# Shaping a minibinder for an Actinoplanes anti-sigma factor antagonist

Target sequence: MHVVSTPIYEIDSDVSPAGVLRVRLAGDFDMSVATELSESLVASARTPGVDRVVVDLEHTKFLDSHGLAALIAGFDAAVQEGRSFTVANAHGMVRQVLDITGLAEVLIAP

Starting binder sequence: MTVLERFEAVAPNFEDDPDFQIVKAFFLRRIREKGYSDSERARRIAEFIEFMRRERRRMRRAAGDDDDDDDDD

This is the structural model for those sequences.
């Protein structure tokens, strides 16, 4: 359980037998949580036995440059490990910033 | 002057925000490496500049600065 003195967020992850690590992000992700998010995504990408990381953004209402940098860090770590790193269920403003930054082209499967 | 050089000249600066610098570097790398047309590249840069302006205002407010009205041209 992560306790933050600023806006509350949740990072919830589970691993399937097929080696898919699903990381669910809920709430608002701003500078107050950015380091924890980055460390979590990098650790997820480096988890032994994991071939794919899927970051589920269905309940993510806000993602600023700090959250985007965390996604980049997780993606880079996954590439270094030879693993897949994608996002799922990006919508609304979150999807728009992924498109604008060019991250959608590398994180969202065709 | 290339579109990338034009971007560097007018893009808002962020004071020592390493996270934003990571996002900016990723975006610029993609603009440089992808085979976008000049018009598509210009559109993407304009959209990214507006994103940067919103982020600058948000970060300044979080840092306690009293300058949250930014209408740079």

The target is an anti-sigma factor antagonist from Actinoplanes, or possibly one domain of it. Its site is a mostly helical, largely nonpolar patch formed by L68, A69, I72, V97, I100, T101, L103 and V106. Target residues F62, D64, S65 and H66 form one border, and G102 and E105 another.

The 73-residue binder covers the patch with I22, V23, F26 and F27 from helix 2, and F48 and F51 from helix 3. Its R30, Y36 and R44 surround the acidic target residue E105. All structures and binding effects described here are computed, and none has been measured in a laboratory.

## F20M, I22T and M59Q

What happens when helix 2 takes F20M and I22T, and helix 3 takes M59Q?

The variant outperforms the starting design in silico, and all three replacements are carried forward. Like their predecessors, binder M20 rests on target S65, T22 lies against target A69 and I72, and Q59 grazes target S65 and H66. Less hydrophobic side chains may suit the polar border, but the unchanged contacts neither explain the gain nor single out a replacement.

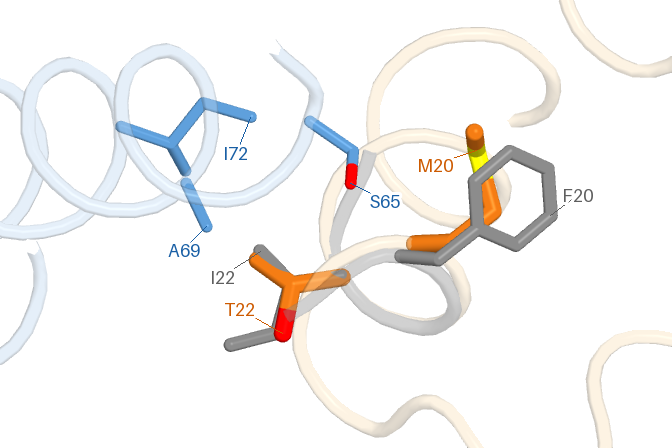
I22T and F20M, with old side chains in gray, new ones in orange, and target S65, A69 and I72 in blue. In every panel, a dashed line is a polar contact in that particular model; the description keeps to bonds found in a majority of the models.

## D19A

How does the design respond when D19A removes a charge from helix 2?

It performs about as well in silico as the best design so far, so D19 stays. The aspartate hydrogen-bonds to target H66 and sits against H66 and A69, whereas alanine simply touches target S65 and H66. Binder F48 also loses contact with target I100. The hydrogen bond appears dispensable.

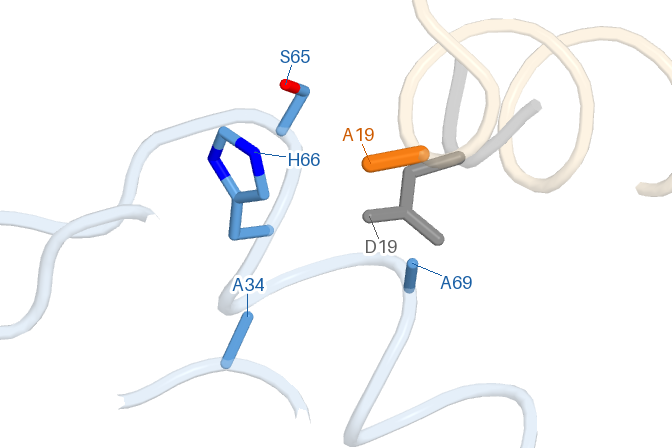
D19A beside target A34, S65, H66 and A69.

## Y36G

What follows when Y36G strips the side chain from a binder loop residue?

Predicted performance is essentially unchanged, and Y36 is retained. Tyrosine hydrogen-bonds to target E105, while glycine has no lasting target contact. The salt bridges from binder R30 and R44 may be enough to satisfy that glutamate.

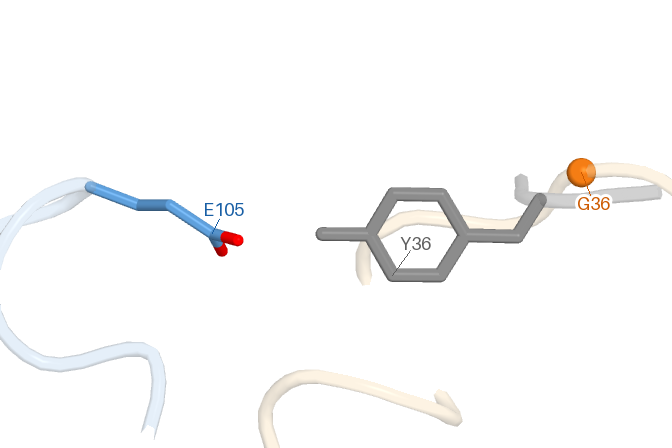
Y36G with target E105.

## R30H, Y36N and R44N

How do R30H in helix 2, Y36N in the loop and R44N in helix 3 fare together?

They underperform the best design so far in silico by a wide margin and are dropped. Previously, both arginines form salt bridges with target E105, and the tyrosine hydrogen-bonds to it. The variant cannot be placed reliably on the target, so its contacts are unknown. Since Y36 alone is expendable, losing all these partners of E105 at once is a plausible cause.

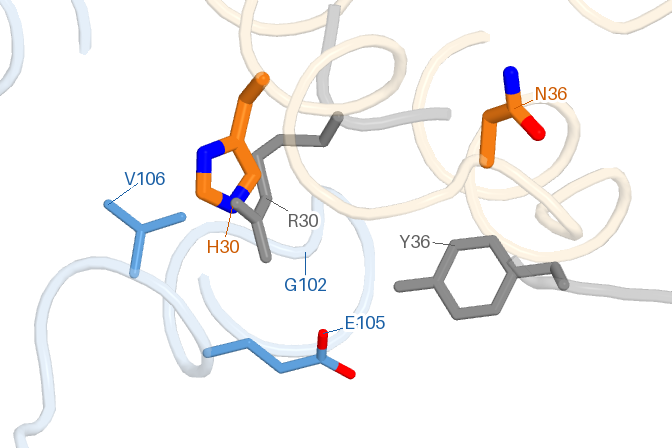
R30H and Y36N near target G102, E105 and V106.

## F26V

What does F26V, a smaller nonpolar side chain in helix 2, do?

The variant runs about level with the best design so far in silico, and F26 remains. The ring reaches target I72, G102, L103 and V106, while valine keeps only I72 and L103. Covering those hydrophobic residues may be most of what this position needs to do.

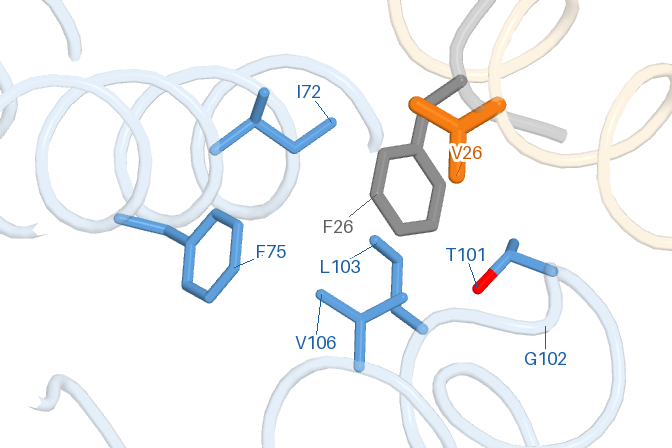
F26V among target I72, F75, T101, G102, L103 and V106.

## F51W

What does F51W, a larger aromatic side chain in helix 3, do?

It outperforms the best design so far in silico and is kept. Just before the replacement, phenylalanine contacts target L68 and V97. Tryptophan holds both and extends to target S65, I100 and T101. Its broader ring system probably fills this part of the patch more completely, and here the gain belongs to a single replacement.

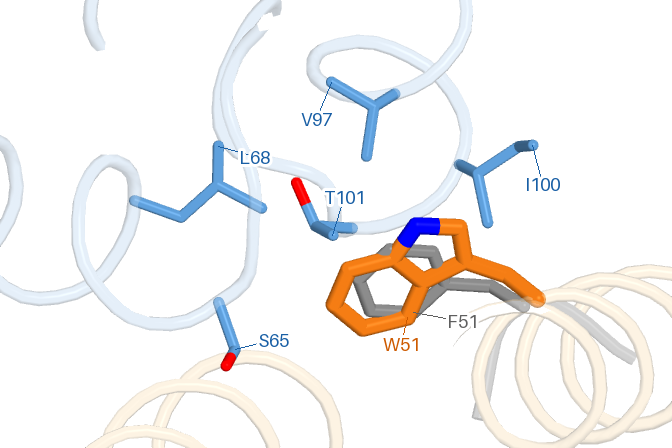
F51W with target S65, L68, V97, I100 and T101.

## D67P

Does D67P, in the binder's acidic tail, change the prediction?

The computed result is about the same, and the proline is not adopted. Neither residue has a persistent target contact, so stiffening the backbone and removing a charge here seem to matter little.

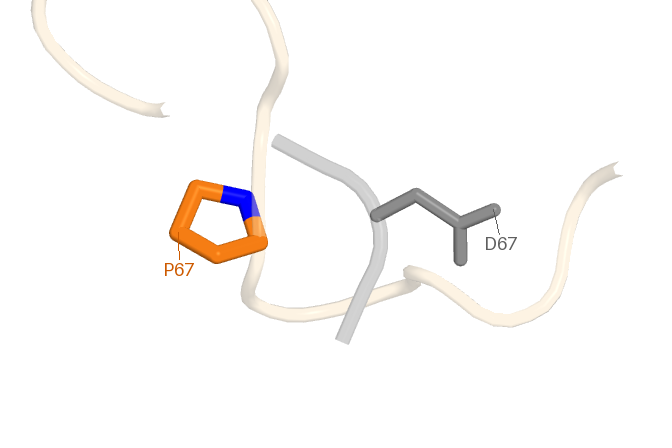
D67P, with the old binder overlaid on the new pose and no target residue close enough to draw.

## E47A

What is the effect of shortening a helix 3 glutamate with E47A?

The variant roughly matches the best design so far in silico, which keeps E47. Glutamate and alanine both only brush target I100, suggesting that there is little interaction to lose.

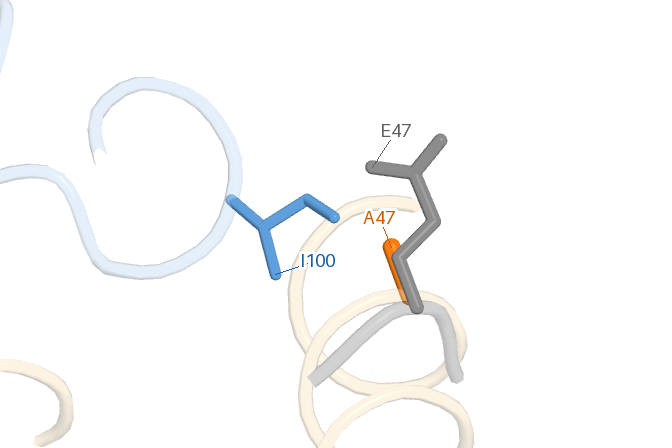
E47A next to target I100.

## T22L, V23N and F26L

How does helix 2 fare with T22L, V23N and F26L?

This variant greatly underperforms in silico, and the best design so far stands. In that design, binder T22 meets target A69 and I72, V23 meets target L68, A69 and T101, and F26 spans target I72, G102, L103 and V106. No dependable binding arrangement emerges for the variant. A polar asparagine amid the nonpolar patch is the likeliest culprit, because burying an amide without hydrogen-bond partners is costly, but V23N is not tested alone.

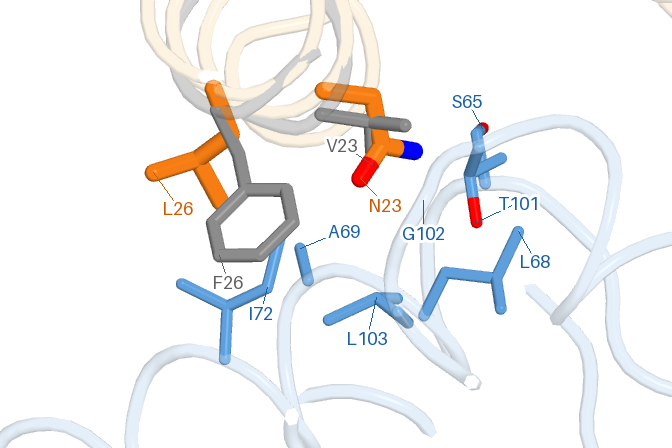
F26L and V23N, overlaid on the earlier design's pose, with target S65, L68, A69, I72, T101, G102 and L103.

## A42E

What happens when A42E adds a negative charge to helix 3?

There is no clear change in silico, so A42 stays. Neither side chain engages the target steadily, which probably lets the added charge remain in solvent.

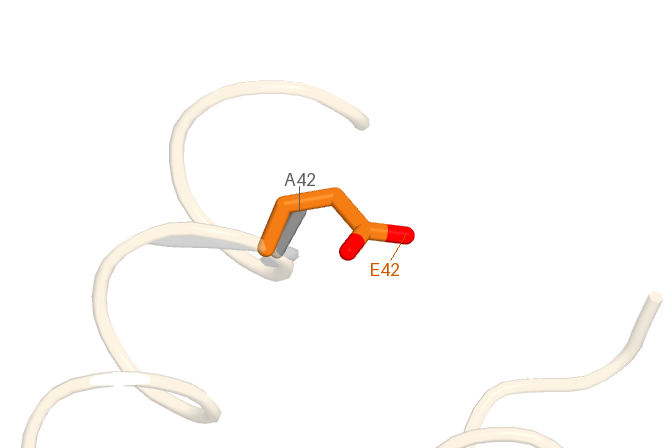
A42E, with no target residue near enough to show.

## M20L, E55M and Q59H

What comes of combining M20L in helix 2 with E55M and Q59H in helix 3?

The combination underperforms the best design so far in silico and is set aside. Binder L20 still touches target S65, and position 59 trades faint contact with target S65 and H66 for faint contact with target M31. Binder M55 stays against target D64 without the glutamate's like charge, which might have been expected to help. However, binder V23 loses target A69 and binder F26 loses target G102, so looser seating of helix 2 may outweigh any relief.

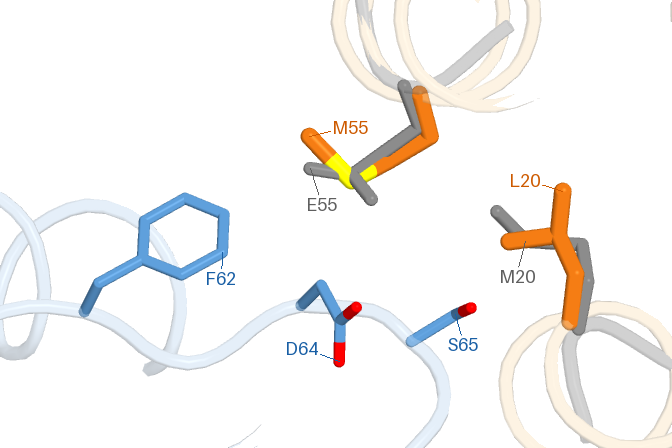
E55M and M20L alongside target F62, D64 and S65.

## F26W, F27I and R44Y

How does the binder do with F26W and F27I in helix 2 and R44Y in helix 3?

It underperforms in silico, leaving the best design so far unchanged. Binder W26 keeps target I72, L103 and V106, exchanges G102 for F75, and hydrogen-bonds to the target T101 backbone. Binder I27 touches T101 as F27 does. Binder Y44 rests on target I100 and gives up the salt bridge to target E105, which gains one from binder K34. Meanwhile, binder V23 and W51 both lose target T101. The new contacts may come at the expense of central packing.

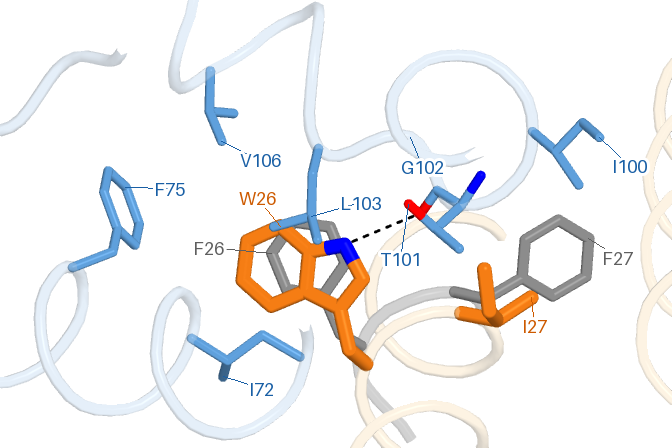
F26W and F27I with target I72, F75, I100, T101, G102, L103 and V106.

## D19L, F27S and W51H

What results from D19L and F27S in helix 2, plus W51H in helix 3?

In silico, the variant severely underperforms the best design so far and is discarded. Beforehand, binder D19 hydrogen-bonds to target H66, F27 covers target T101, and W51 spreads across target S65, L68, V97, I100 and T101. The new placement is too uncertain to assign contacts. Because D19A is tolerated, turning two large aromatic residues into smaller polar ones is the more likely cause.

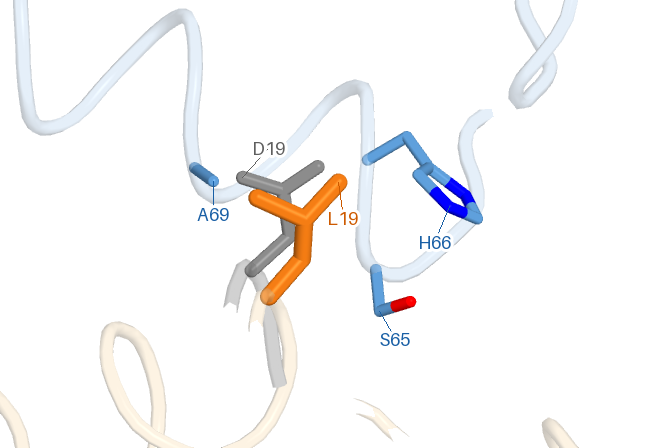
D19L near target S65, H66 and A69.

## D17Y, T22Y and R30H

Where does the design stand with D17Y in a loop and T22Y and R30H in helix 2?

It is about even with the best design so far in silico, and none of these is retained. Binder Y17 loses the aspartate's glancing contact with target S65 and H66, while Y22 adds target A73 to A69 and I72. Binder H30 lies against target G102 and E105, replacing the arginine's salt bridge to E105 and contact with V106.

Elsewhere, binder V23 gains target I72, binder R29 forms a salt bridge with target D76, and binder E55 hydrogen-bonds to the target S65 backbone. Gains may offset losses, and R30H evidently need not disrupt the predicted complex when binder Y36 and R44 remain.

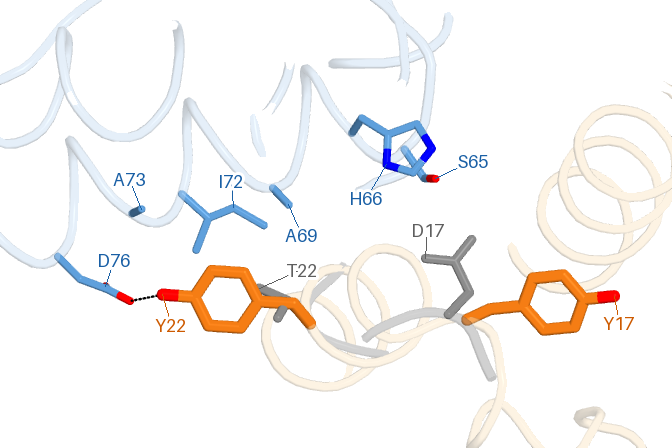
T22Y and D17Y with target S65, H66, A69, I72, A73 and D76.

## D19G, K24I and E55G

What happens with D19G and K24I in helix 2 and E55G in helix 3?

Together they underperform the best design so far in silico and are not kept. Binder G19 loses the hydrogen bond to target H66, although binder D17 picks one up. Binder G55 no longer reaches target D64, and position 24 has no steady target contact either way. Binder V23 also loses target A69. Glycines may destabilize both helices, which would fit the tolerance of helix-friendly alanine at position 19.

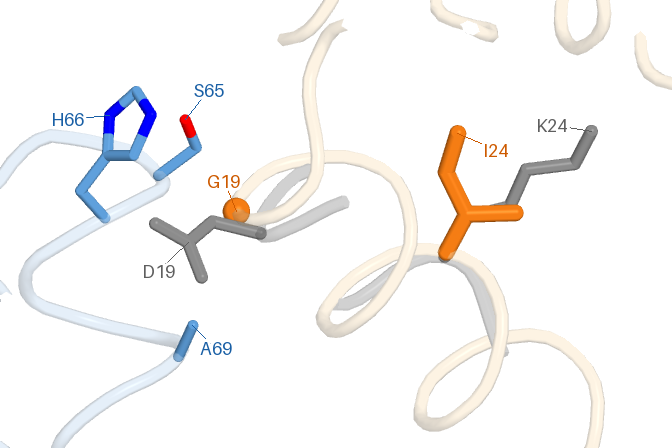
D19G and K24I with target S65, H66 and A69.

## D17N, V23L and R44Q

How do D17N in the loop, V23L in helix 2 and R44Q in helix 3 perform?

The variant underperforms in silico, so the best design so far is retained. Binder L23 keeps target L68 but shifts from A69 and T101 to S65 and I72, and binder T22 also loses target A69. Binder Q44 lacks the salt bridge to target E105. New hydrogen bonds from binder N17 and E55 to target S65 apparently do not compensate. Either the altered packing or the lost charge pair could be responsible.

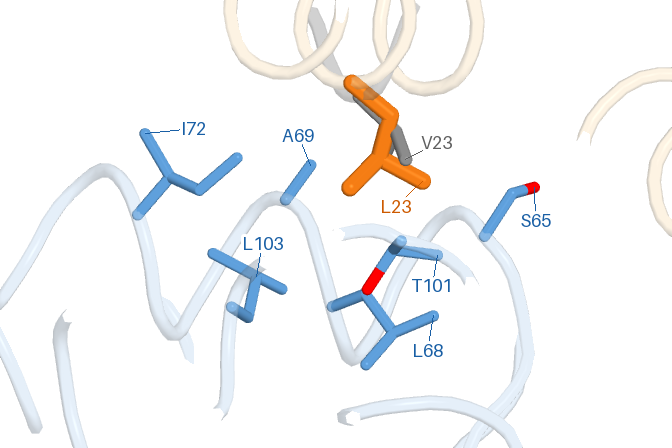
V23L among target S65, L68, A69, I72, T101 and L103.

## P12A, N13L and D69A

What do P12A and N13L in helix 1, with D69A in the binder's tail, do?

This variant outperforms the best design so far in silico, and all three replacements are carried forward. None of these positions contacts the target steadily before or after, so contacts do not explain the result. Alanine and leucine favor helices more than proline and asparagine do, making a better-supported binder fold one possibility.

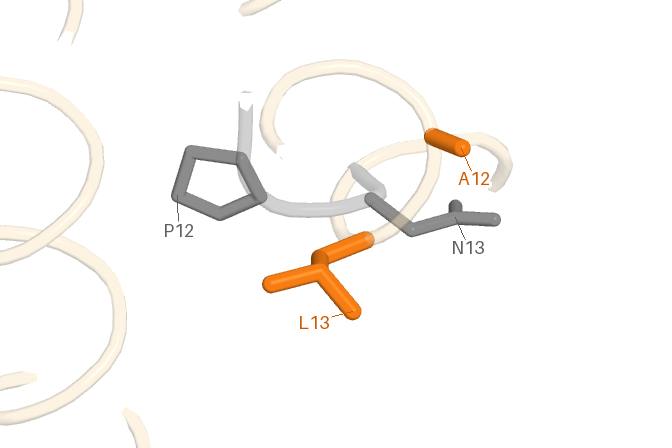
P12A and N13L, with the old binder overlaid on the new pose and no target residue close enough to draw.

## K34N, E47Y and F48K

What follows from K34N in helix 2 with E47Y and F48K in helix 3?

The variant underperforms the best design so far in silico by a large margin and is rejected. Before the change, binder K34 skims target E105, E47 rests on target I100, and F48 covers target I100 and T101. Afterward, no reliable pose is found. Putting a charged lysine against that largely nonpolar surface is a plausible cause, though the other replacements may contribute.

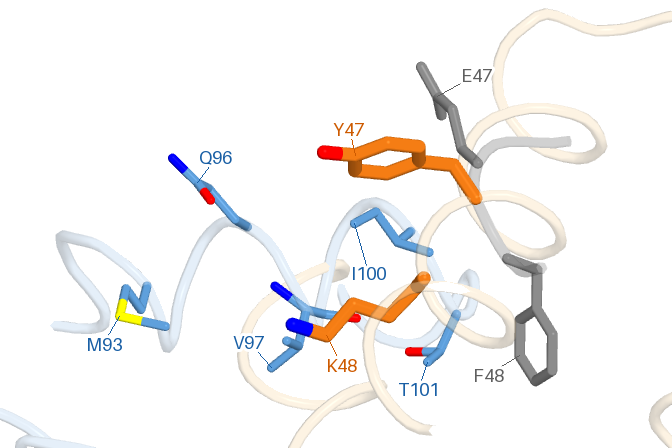
F48K and E47Y, overlaid on the earlier design's pose, with target M93, Q96, V97, I100 and T101.

## The resulting design

The best design overall carries P12A, N13L, F20M, I22T, F51W, M59Q and D69A, and it far outperforms the starting design in silico.

Final binder sequence: MTVLERFEAVAALFEDDPDMQTVKAFFLRRIREKGYSDSERARRIAEFIEWMRRERRRQRRAAGDDDDADDDD

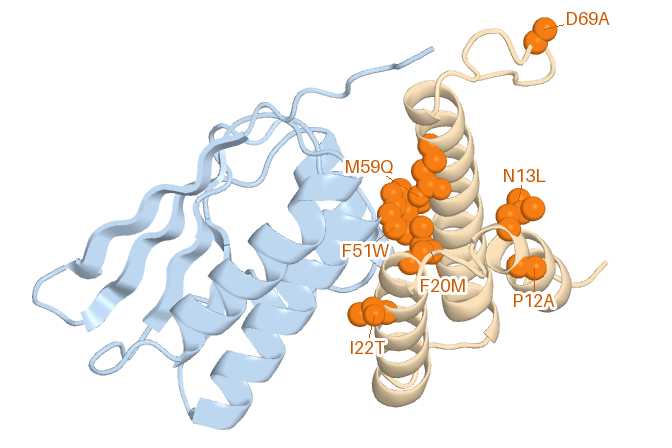
The whole final complex, with the target in pale blue, the binder in pale orange, and side chains that differ from the start as orange spheres.

## What this target wants from a binder

The predictions favor a nonpolar face built from binder V23, F26, F27, F48 and W51. Tryptophan at 51 has the clearest support, reaching from target S65 and L68 to V97, I100 and T101. Position 26 accepts phenylalanine or valine. Valine at 23 and phenylalanine at 27 and 48 appear preferable, although that evidence comes only from combined replacements.

At the borders, the predictions favor keeping a positive partner for target E105, which pairs with binder R30 in the final design. Every variant replacing binder R44 underperforms in silico, but none isolates it, and it is not among the final contacts. The hydrogen bonds from binder D19 and Y36 are individually dispensable, while M20, T22 and Q59 are favored as a group, as are A12, L13 and A69 away from the interface.

The computed results argue against polar or charged residues at the center of the binder's nonpolar face, glycines in its interface helices, and removing its R30, Y36 and R44 together. They also caution against gaining peripheral contacts at the cost of packing on target A69 and T101.